Side-chain swaps in a minibinder against a Caudoviricetes exoribonuclease-like protein

The target was the 3'-5' exoribonuclease Rv2179c-like domain-containing protein from Caudoviricetes sp., possibly a single domain of it.

Target sequence: MFCLDIETLSTSSSTVILSAGLVYFDQTQTYTFEELIESACFVKFDAKEQSEKYKRKVEKSTLEWWKQQSKDVQKISLFPSASDMTAEKGIKTLKEYIRDHSKEKTEICWIRGTIDQMAIDDLCKDLDVPFLFPYYAYRDIRTALDLLKETTKKGYCKIPNFDYSKVKKHCPIQDICLDVMMLLYGE

Starting binder sequence: MPVSIEELERALKDKNASEVYIYWLIIKVENYLEDHSDDSRRKRQLRRLLRRLERRLRRMLRRQQ

Backbone model:
């Protein structure tokens, strides 16, 4: 199974994608938060390339939201870096991670809502490459946690004996690794 | 992040500059002004350029829809 999260500059399926986090897990295995983080894949995209070459969308309200975030949050996904990947290289990196970790012909991918799937699939269309996963492989984390974990936290649950003080908000790797911890161990 | 008045002026003259590029320049200038308390002349120049960048970005985003 995989878990995916992305950061974007709009709420459109044709959005500029700033970054993607992807982690593999086997639901029959035991993990620490740190083990999941260490094994996860992070891609930071060249947002300028996506806007200029692929005409991907930017939204004013999303830009205003990013301006209000701390510099530490902005540094993770928003600020340009010399090591930012082209869309082609970033998608290839995600595909290689999926290939290298998959144990089955089609793995499940956990996401929150639908935008992450729609945006990644739309970027793959711009690149003229196959999708990361077939459309039926996606599962919604909010629905799973609300129904199967008997939670009152609207798509969140408590992870027993977990130290939340070490978590950094809006870090795609930490966000997906927390989601995996909730799926496996949530109460 | 380093800030160049010359780069900002070139970007404002470049009709082909992207929304992402103009937005990054805005963030770069704002971060510089927050982190530095020196040279009031340079800060006045940067504030004028910042207002021009913001007006341009608003016009560019309005044209998208």
């Amino acid at each position: 199974m995989f878990c995916l999260d992305i950061e974007t500059l709009s709420t459109s399926s044709s959005t500029v994608i700033l970054s993607a986090g992807l982690v593999y897990f086997d639901q029959t295995q035991t993990y620490t938060f740190e083990e999941l983080i260490e094994s996860a894949c992070f891609v930071k995209f060249d947002a300028k390339e996506q806007s200029e070459k692929y005409k991907r969308k930017v939204e004013k309200s999303t830009l205003e939201w990013w301006k209000q975030q701390s510099k530490d949050v902005q540094k993770i996904s928003l600020f340009p870096s010399a090591s930012d990947m082209t869309a082609e290289k970033g998608i290839k990196t995600l595909k290689e991670y999926i290939r290298d970790h998959s144990k089955e012909k089609t793995e499940i991918c956990w996401i929150r809502g639908t935008i992450d799937q729609m945006a990644i699939d739309d970027l793959c269309k711009d690149l003229d490459v196959p999708f990361l996963f077939p459309y039926y492989a996606y599962r919604d984390i909010r629905t799973a946690l609300d129904l199967l974990k008997e939670t009152t936290k609207k798509g969140y649950c408590k992870i027993p004996n977990f130290d939340y003080s070490k978590v950094k908000k809006h870090c795609p790797i930490q966000d997906i690794c927390l989601d995996v911890m909730m799926l496996l161990y949530g109460e | 992040m380093p800030v160049s008045i010359e780069e900002l002026e070139r970007a404002l003259k470049d009709k082909n500059a992207s929304e992402v590029y103009i937005y990054w320049l805005i963030i770069k200038v704002e971060n510089y002004l927050e982190d530095h308390s020196d040279d009031s002349r340079r800060k006045r120049q940067l504030r004028r350029l910042l207002r021009r960048l913001e007006r341009r970005l608003r016009r560019m985003l309005r044209r998208q829809q």

All structures and binding outcomes described here were computed, not measured.

Round 1 introduced Glu30Gln, a predicted regression from the reference (the best design so far, here the starting binder). Glu30, on the binder's second helix, had formed a salt bridge with target Lys67. Glutamine has a similar shape but no charge. The variant could not be placed reliably on the target, so the cause of the decline remained uncertain.

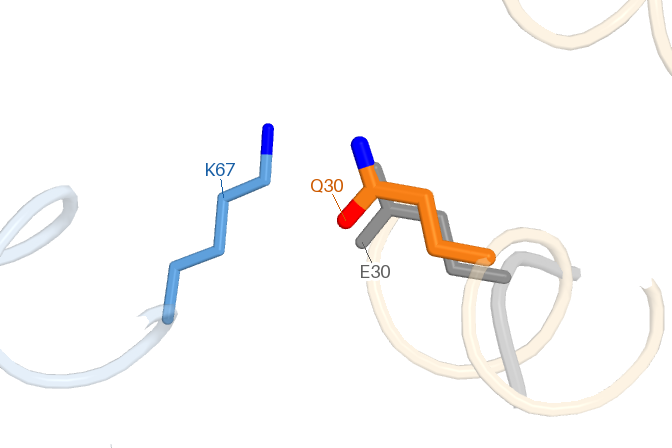
Glu30Gln beside target Lys67, with the old side chain in gray, the new one in orange and target residues in blue. The close-ups each come from a single predicted structure, whose polar contacts are dashed; only those that persist from model to model count as bonds in the text.

In round 2, the outcome of Val29Ala was no real change in predicted binding. Neither side chain made lasting contact from this second-helix position. Elsewhere, binder Glu19 gained a hydrogen bond to target Ser51, and binder Trp24 and Lys28 met target Phe79, while binder Met1 left Phe79 and binder Tyr23 lost its packing against target Lys67. These shifts apparently balanced, and the reference stood.

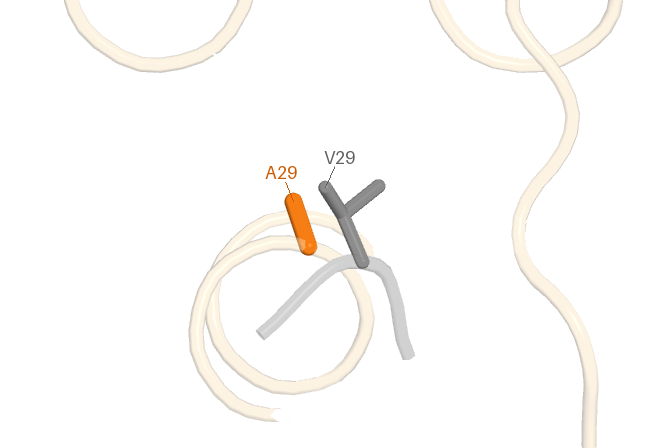
Val29Ala, with no target residue near enough to be drawn.

Round 3 tested Val20Gln, which was predicted to bind far worse than the reference. Val20, early in the second helix, had nestled against Ala47, Lys48 and Ser51 on a target helix. The variant had no dependable bound arrangement. A longer, polar side chain was probably a poor substitute for a compact hydrophobic one at this site.

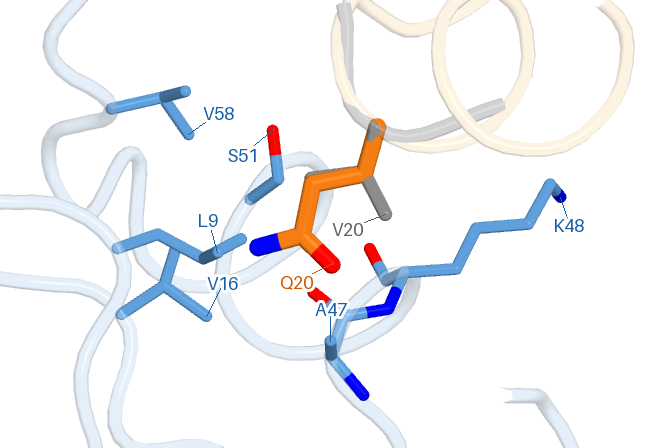
Val20Gln overlaid on the reference, among target Leu9, Val16, Ala47, Lys48, Ser51 and Val58.

After Val20Met in round 4, the binder was expected to hold much more loosely. Methionine kept the hydrophobic character that valine had offered target Ala47, Lys48 and Ser51, yet its position on the target was unresolved. This suggested that shape mattered too, since methionine is long and flexible whereas valine is short and branched.

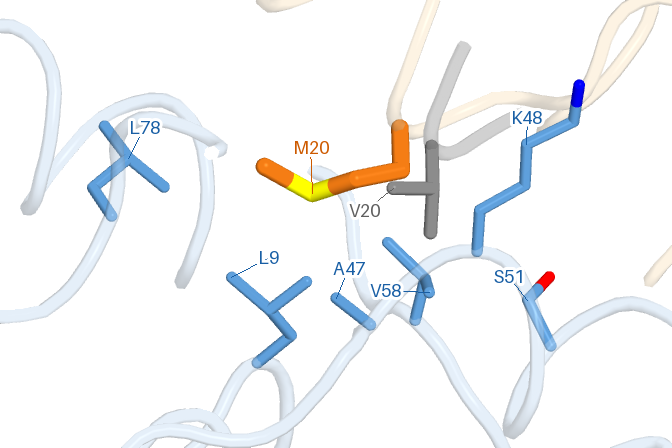
Val20Met among target Leu9, Ala47, Lys48, Ser51, Val58 and Leu78.

Round 5 brought Glu34Ala and, in short, no predicted change. Glu34, on the second helix, had only grazed target Lys71, and alanine made no persistent contact. Leu61, on the binder's third helix, picked up target Leu63. The glutamate seemed dispensable, but the swap offered no advantage and was not kept.

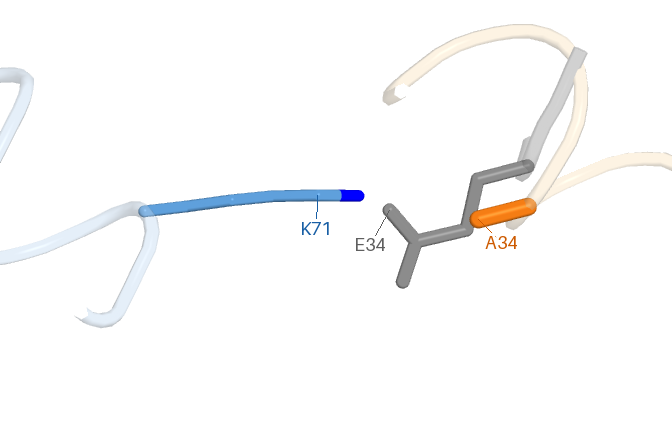
Glu34Ala near target Lys71.

Round 6, Trp24Gln, was a predicted improvement on the reference. The second-helix tryptophan had lain against target Ala47, Lys48 and Pro80 and hydrogen-bonded to the backbone of Leu78. Glutamine retained only Pro80. Binder Leu61 gained contact with target Leu63, and binder Tyr23 lost a hydrogen bond to the backbone of target Lys67. The contacts did not readily explain the gain, although removing the bulky ring may have let the helix settle better. This variant became the reference.

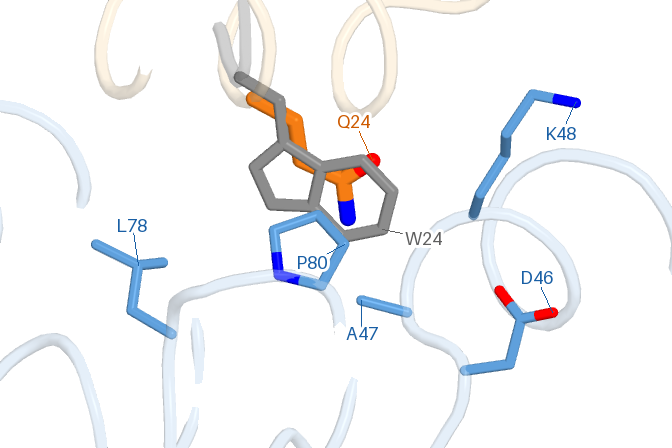
Trp24Gln among target Asp46, Ala47, Lys48, Leu78 and Pro80.

In round 7, Ile27Lys + Asp35Glu produced a large loss of predicted binding. On the second helix, Ile27 had rested against target Lys67, Leu78 and Phe79, and Asp35 had formed a salt bridge with target Lys71. No trustworthy complex emerged. A positive charge may have suited the largely hydrophobic patch beside Lys67 poorly, or the longer acid may have disturbed the salt bridge; the two effects could not be separated.

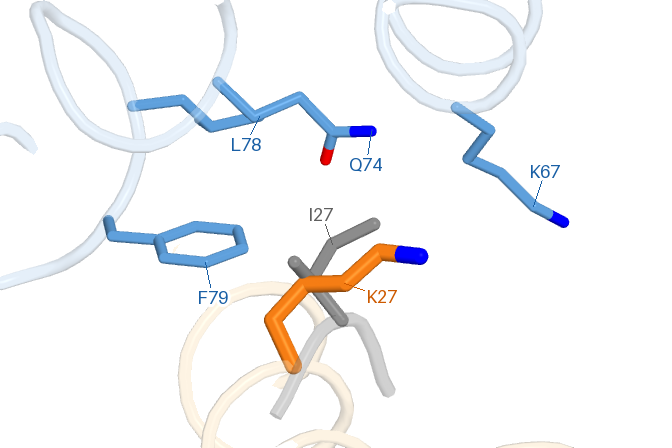
Ile27Lys among target Lys67, Gln74, Leu78 and Phe79.

Against the reference, Val20Ala in round 8 bound far worse in the prediction. Alanine still touched target Ala47 but no longer reached Lys48 or Ser51. Binder Ser18 gained a backbone hydrogen bond with target Glu52, and binder Tyr23 gained contact with target Trp66 and a hydrogen bond to the Lys67 backbone. However, both Tyr23 and binder Ile27 stopped packing against Lys67. Alanine was probably too small to fill the space that valine had occupied.

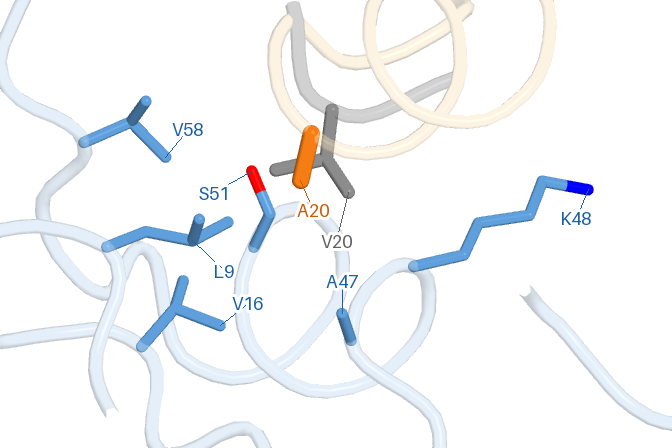
Val20Ala among target Leu9, Val16, Ala47, Lys48, Ser51 and Val58.

With Val20Gln + Tyr21Glu in round 9, predicted binding became much looser. Both original side chains had leaned on target Lys48, and Val20 also on Ala47 and Ser51. Glutamate could in principle pair with that lysine, but the model gave no reliable placement. Because Val20Gln had been very damaging alone, little could be learned about Tyr21Glu.

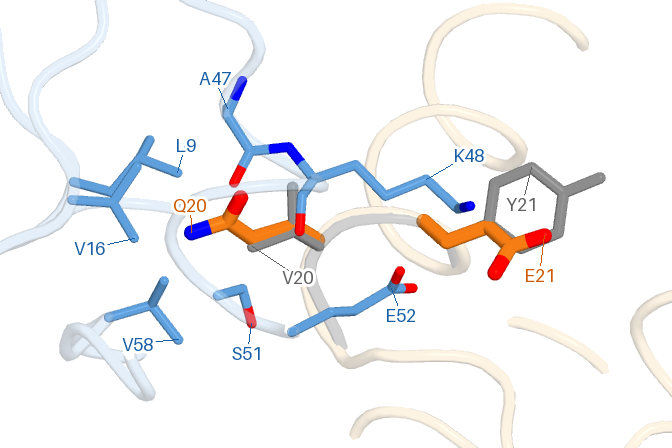
Val20Gln + Tyr21Glu overlaid on the reference, among target Leu9, Val16, Ala47, Lys48, Ser51, Glu52 and Val58.

Round 10 tried Tyr21Arg; in brief, predicted binding was worse. The tyrosine had lain against target Lys48, whereas arginine found no stable partner. Binder Tyr23 gained target Trp66 and binder Gln24 hydrogen-bonded to the backbone of target Leu78, but binder Leu61 lost target Leu63. An aromatic ring can cover the hydrocarbon stem of a lysine, and a second positive charge was plausibly a less suitable neighbor.

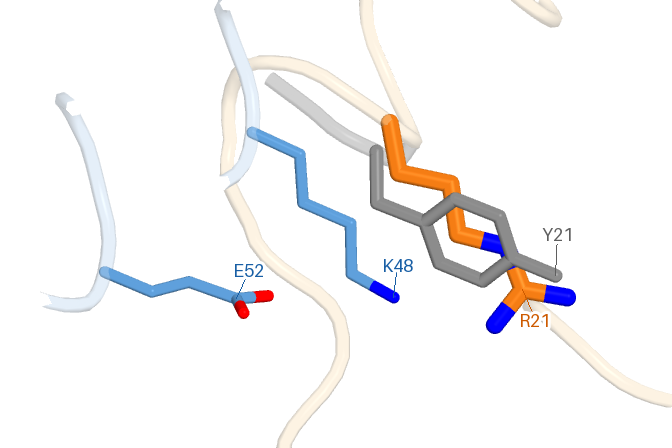
Tyr21Arg near target Lys48 and Glu52.

Round 11, Val20Asp, was a steep predicted regression. Valine's contacts with target Ala47, Lys48 and Ser51 gave way to an uncertain binding mode. Aspartate is close to valine in size, but its charge is costly to bury, and nearby Lys48 apparently did not compensate. Together, the swaps at this position suggested a need for both valine's shape and its nonpolar surface.

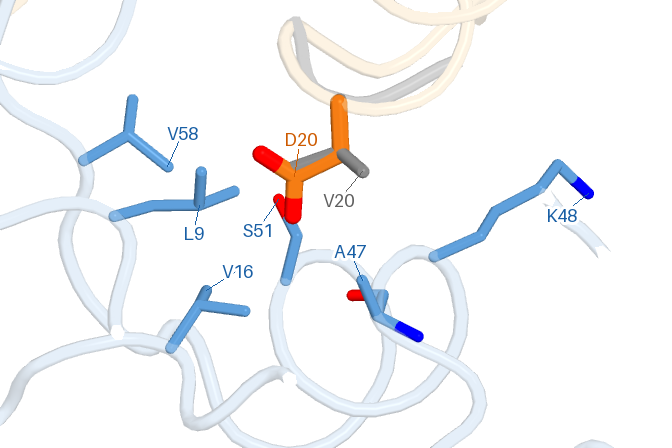
Val20Asp overlaid on the reference, among target Leu9, Val16, Ala47, Lys48, Ser51 and Val58.

The outcome of Tyr23Phe in round 12 was a gain in predicted binding. Removing the hydroxyl from this second-helix residue eliminated a hydrogen bond to the backbone of target Leu63, while the ring stayed against Leu63, Lys67 and Leu78. The ring therefore seemed to be the useful part, and the hydrogen bond may not have repaid the cost of taking the hydroxyl out of water. The swap joined Trp24Gln in the reference.

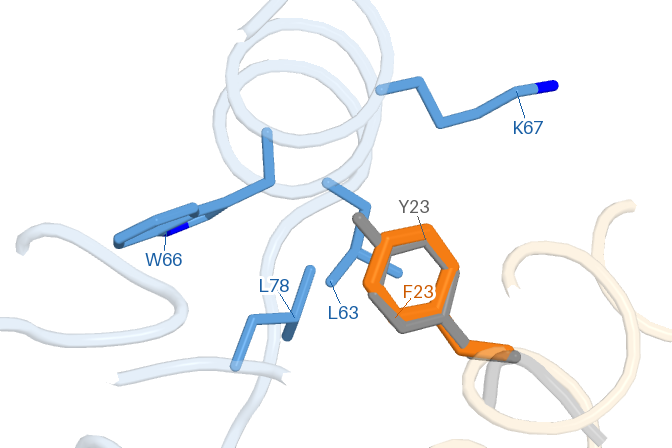
Tyr23Phe among target Leu63, Trp66, Lys67 and Leu78.

In round 13, Ile27Phe was modelled as binding far worse than the reference. Isoleucine had contacted target Lys67, Leu78 and Phe79. Phenylalanine kept Phe79 and reached Gln74, but lost Lys67 and Leu78. The broad, rigid ring probably could not sit where the branched side chain had, so hydrophobicity alone appeared insufficient here.

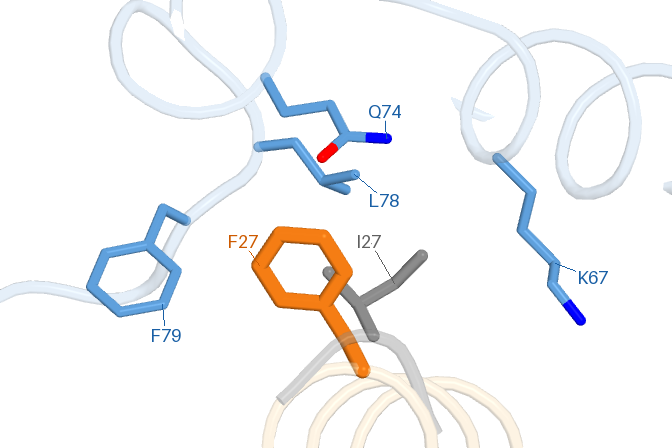
Ile27Phe among target Lys67, Gln74, Leu78 and Phe79.

After Pro2Asn + Glu30Ile in round 14, the binder was expected to bind more tightly. Position 2, in the binder's opening loop, had no sustained target contact before or after. At position 30, the salt bridge to target Lys67 was replaced by a glancing contact. These contacts did not account for the gain, and neither swap could be credited alone. The result did indicate that this salt bridge was not essential, despite the decline with Glu30Gln. Both swaps entered the reference.

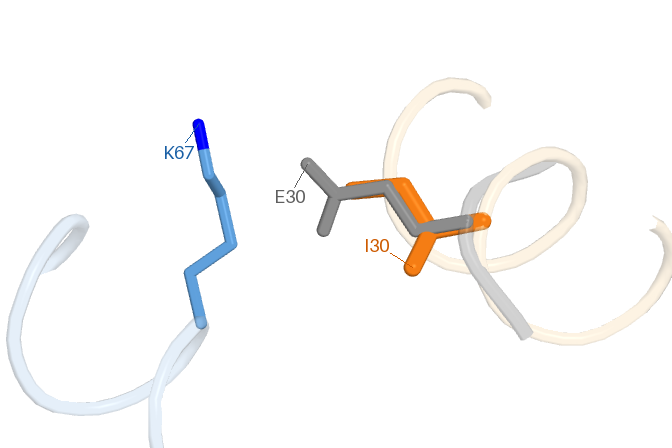
Glu30Ile beside target Lys67.

Round 15 introduced Glu34Arg, and the predicted verdict was much weaker binding. Glutamate had brushed target Lys71, while arginine lightly touched Lys67 and Gln69. Since alanine had been tolerated earlier, losing the acid was an unlikely explanation. More plausibly, a long, positively charged side chain was unwelcome near the target's lysines. The reference was retained.

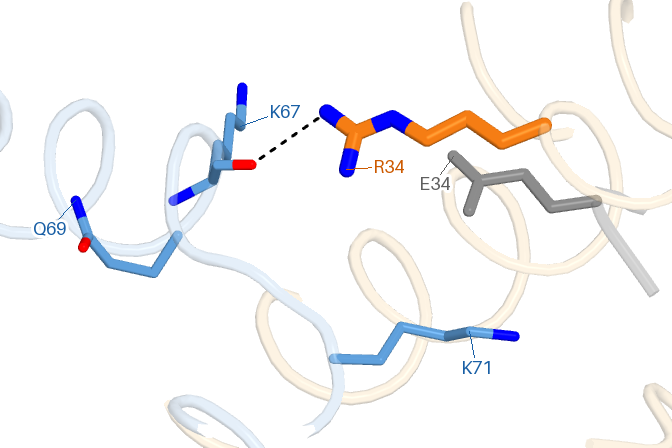
Glu34Arg near target Lys67, Gln69 and Lys71.

The best design overall came from round 14 and carried Pro2Asn + Tyr23Phe + Trp24Gln + Glu30Ile. It was predicted to bind far better than the starting binder, with a confidently modelled interface.

Final binder sequence: MNVSIEELERALKDKNASEVYIFQLIIKVINYLEDHSDDSRRKRQLRRLLRRLERRLRRMLRRQQ

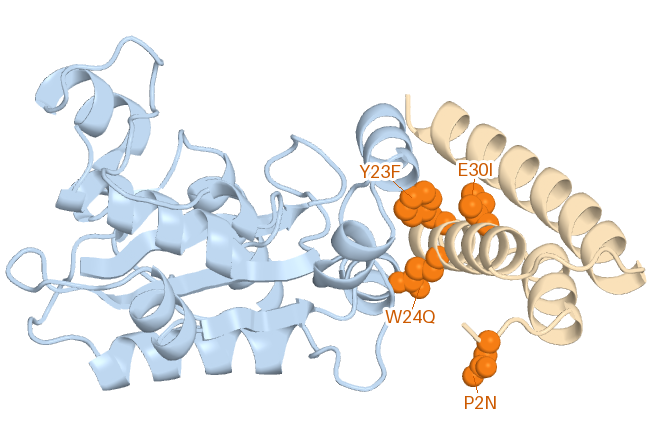
The final complex, with the target in pale blue, the binder in pale orange and side chains that differ from the start as orange spheres.

For this target, the predictions favored an interface carried by closely fitting side chains on the binder's second helix. They preferred valine at position 20 against target Ala47, Lys48 and Ser51, and tyrosine at 21 against Lys48. Phenylalanine suited position 23, against target Leu63, Trp66, Lys67 and Leu78. Glutamine was preferred to tryptophan at 24, beside target Pro80, and branched isoleucine suited 27, against Lys67, Leu78 and Phe79.

Around this core, the final model paired binder Asp35 with target Lys71 and binder Glu54 with target Lys67. Binder Ser18 hydrogen-bonded to target Glu52, and binder Asn31 to target Gln74. Binder Met1 lay against target Phe79, and binder Leu61 against target Lys60 and Leu63. None of these supporting residues was tested alone.

The predictions argued against smaller, longer or charged replacements for Val20, a large ring at 27, glutamine at 30, and arginine at 21 or 34 near the target's lysines. Overall, they favored a good fit over additional bulk or polar contacts.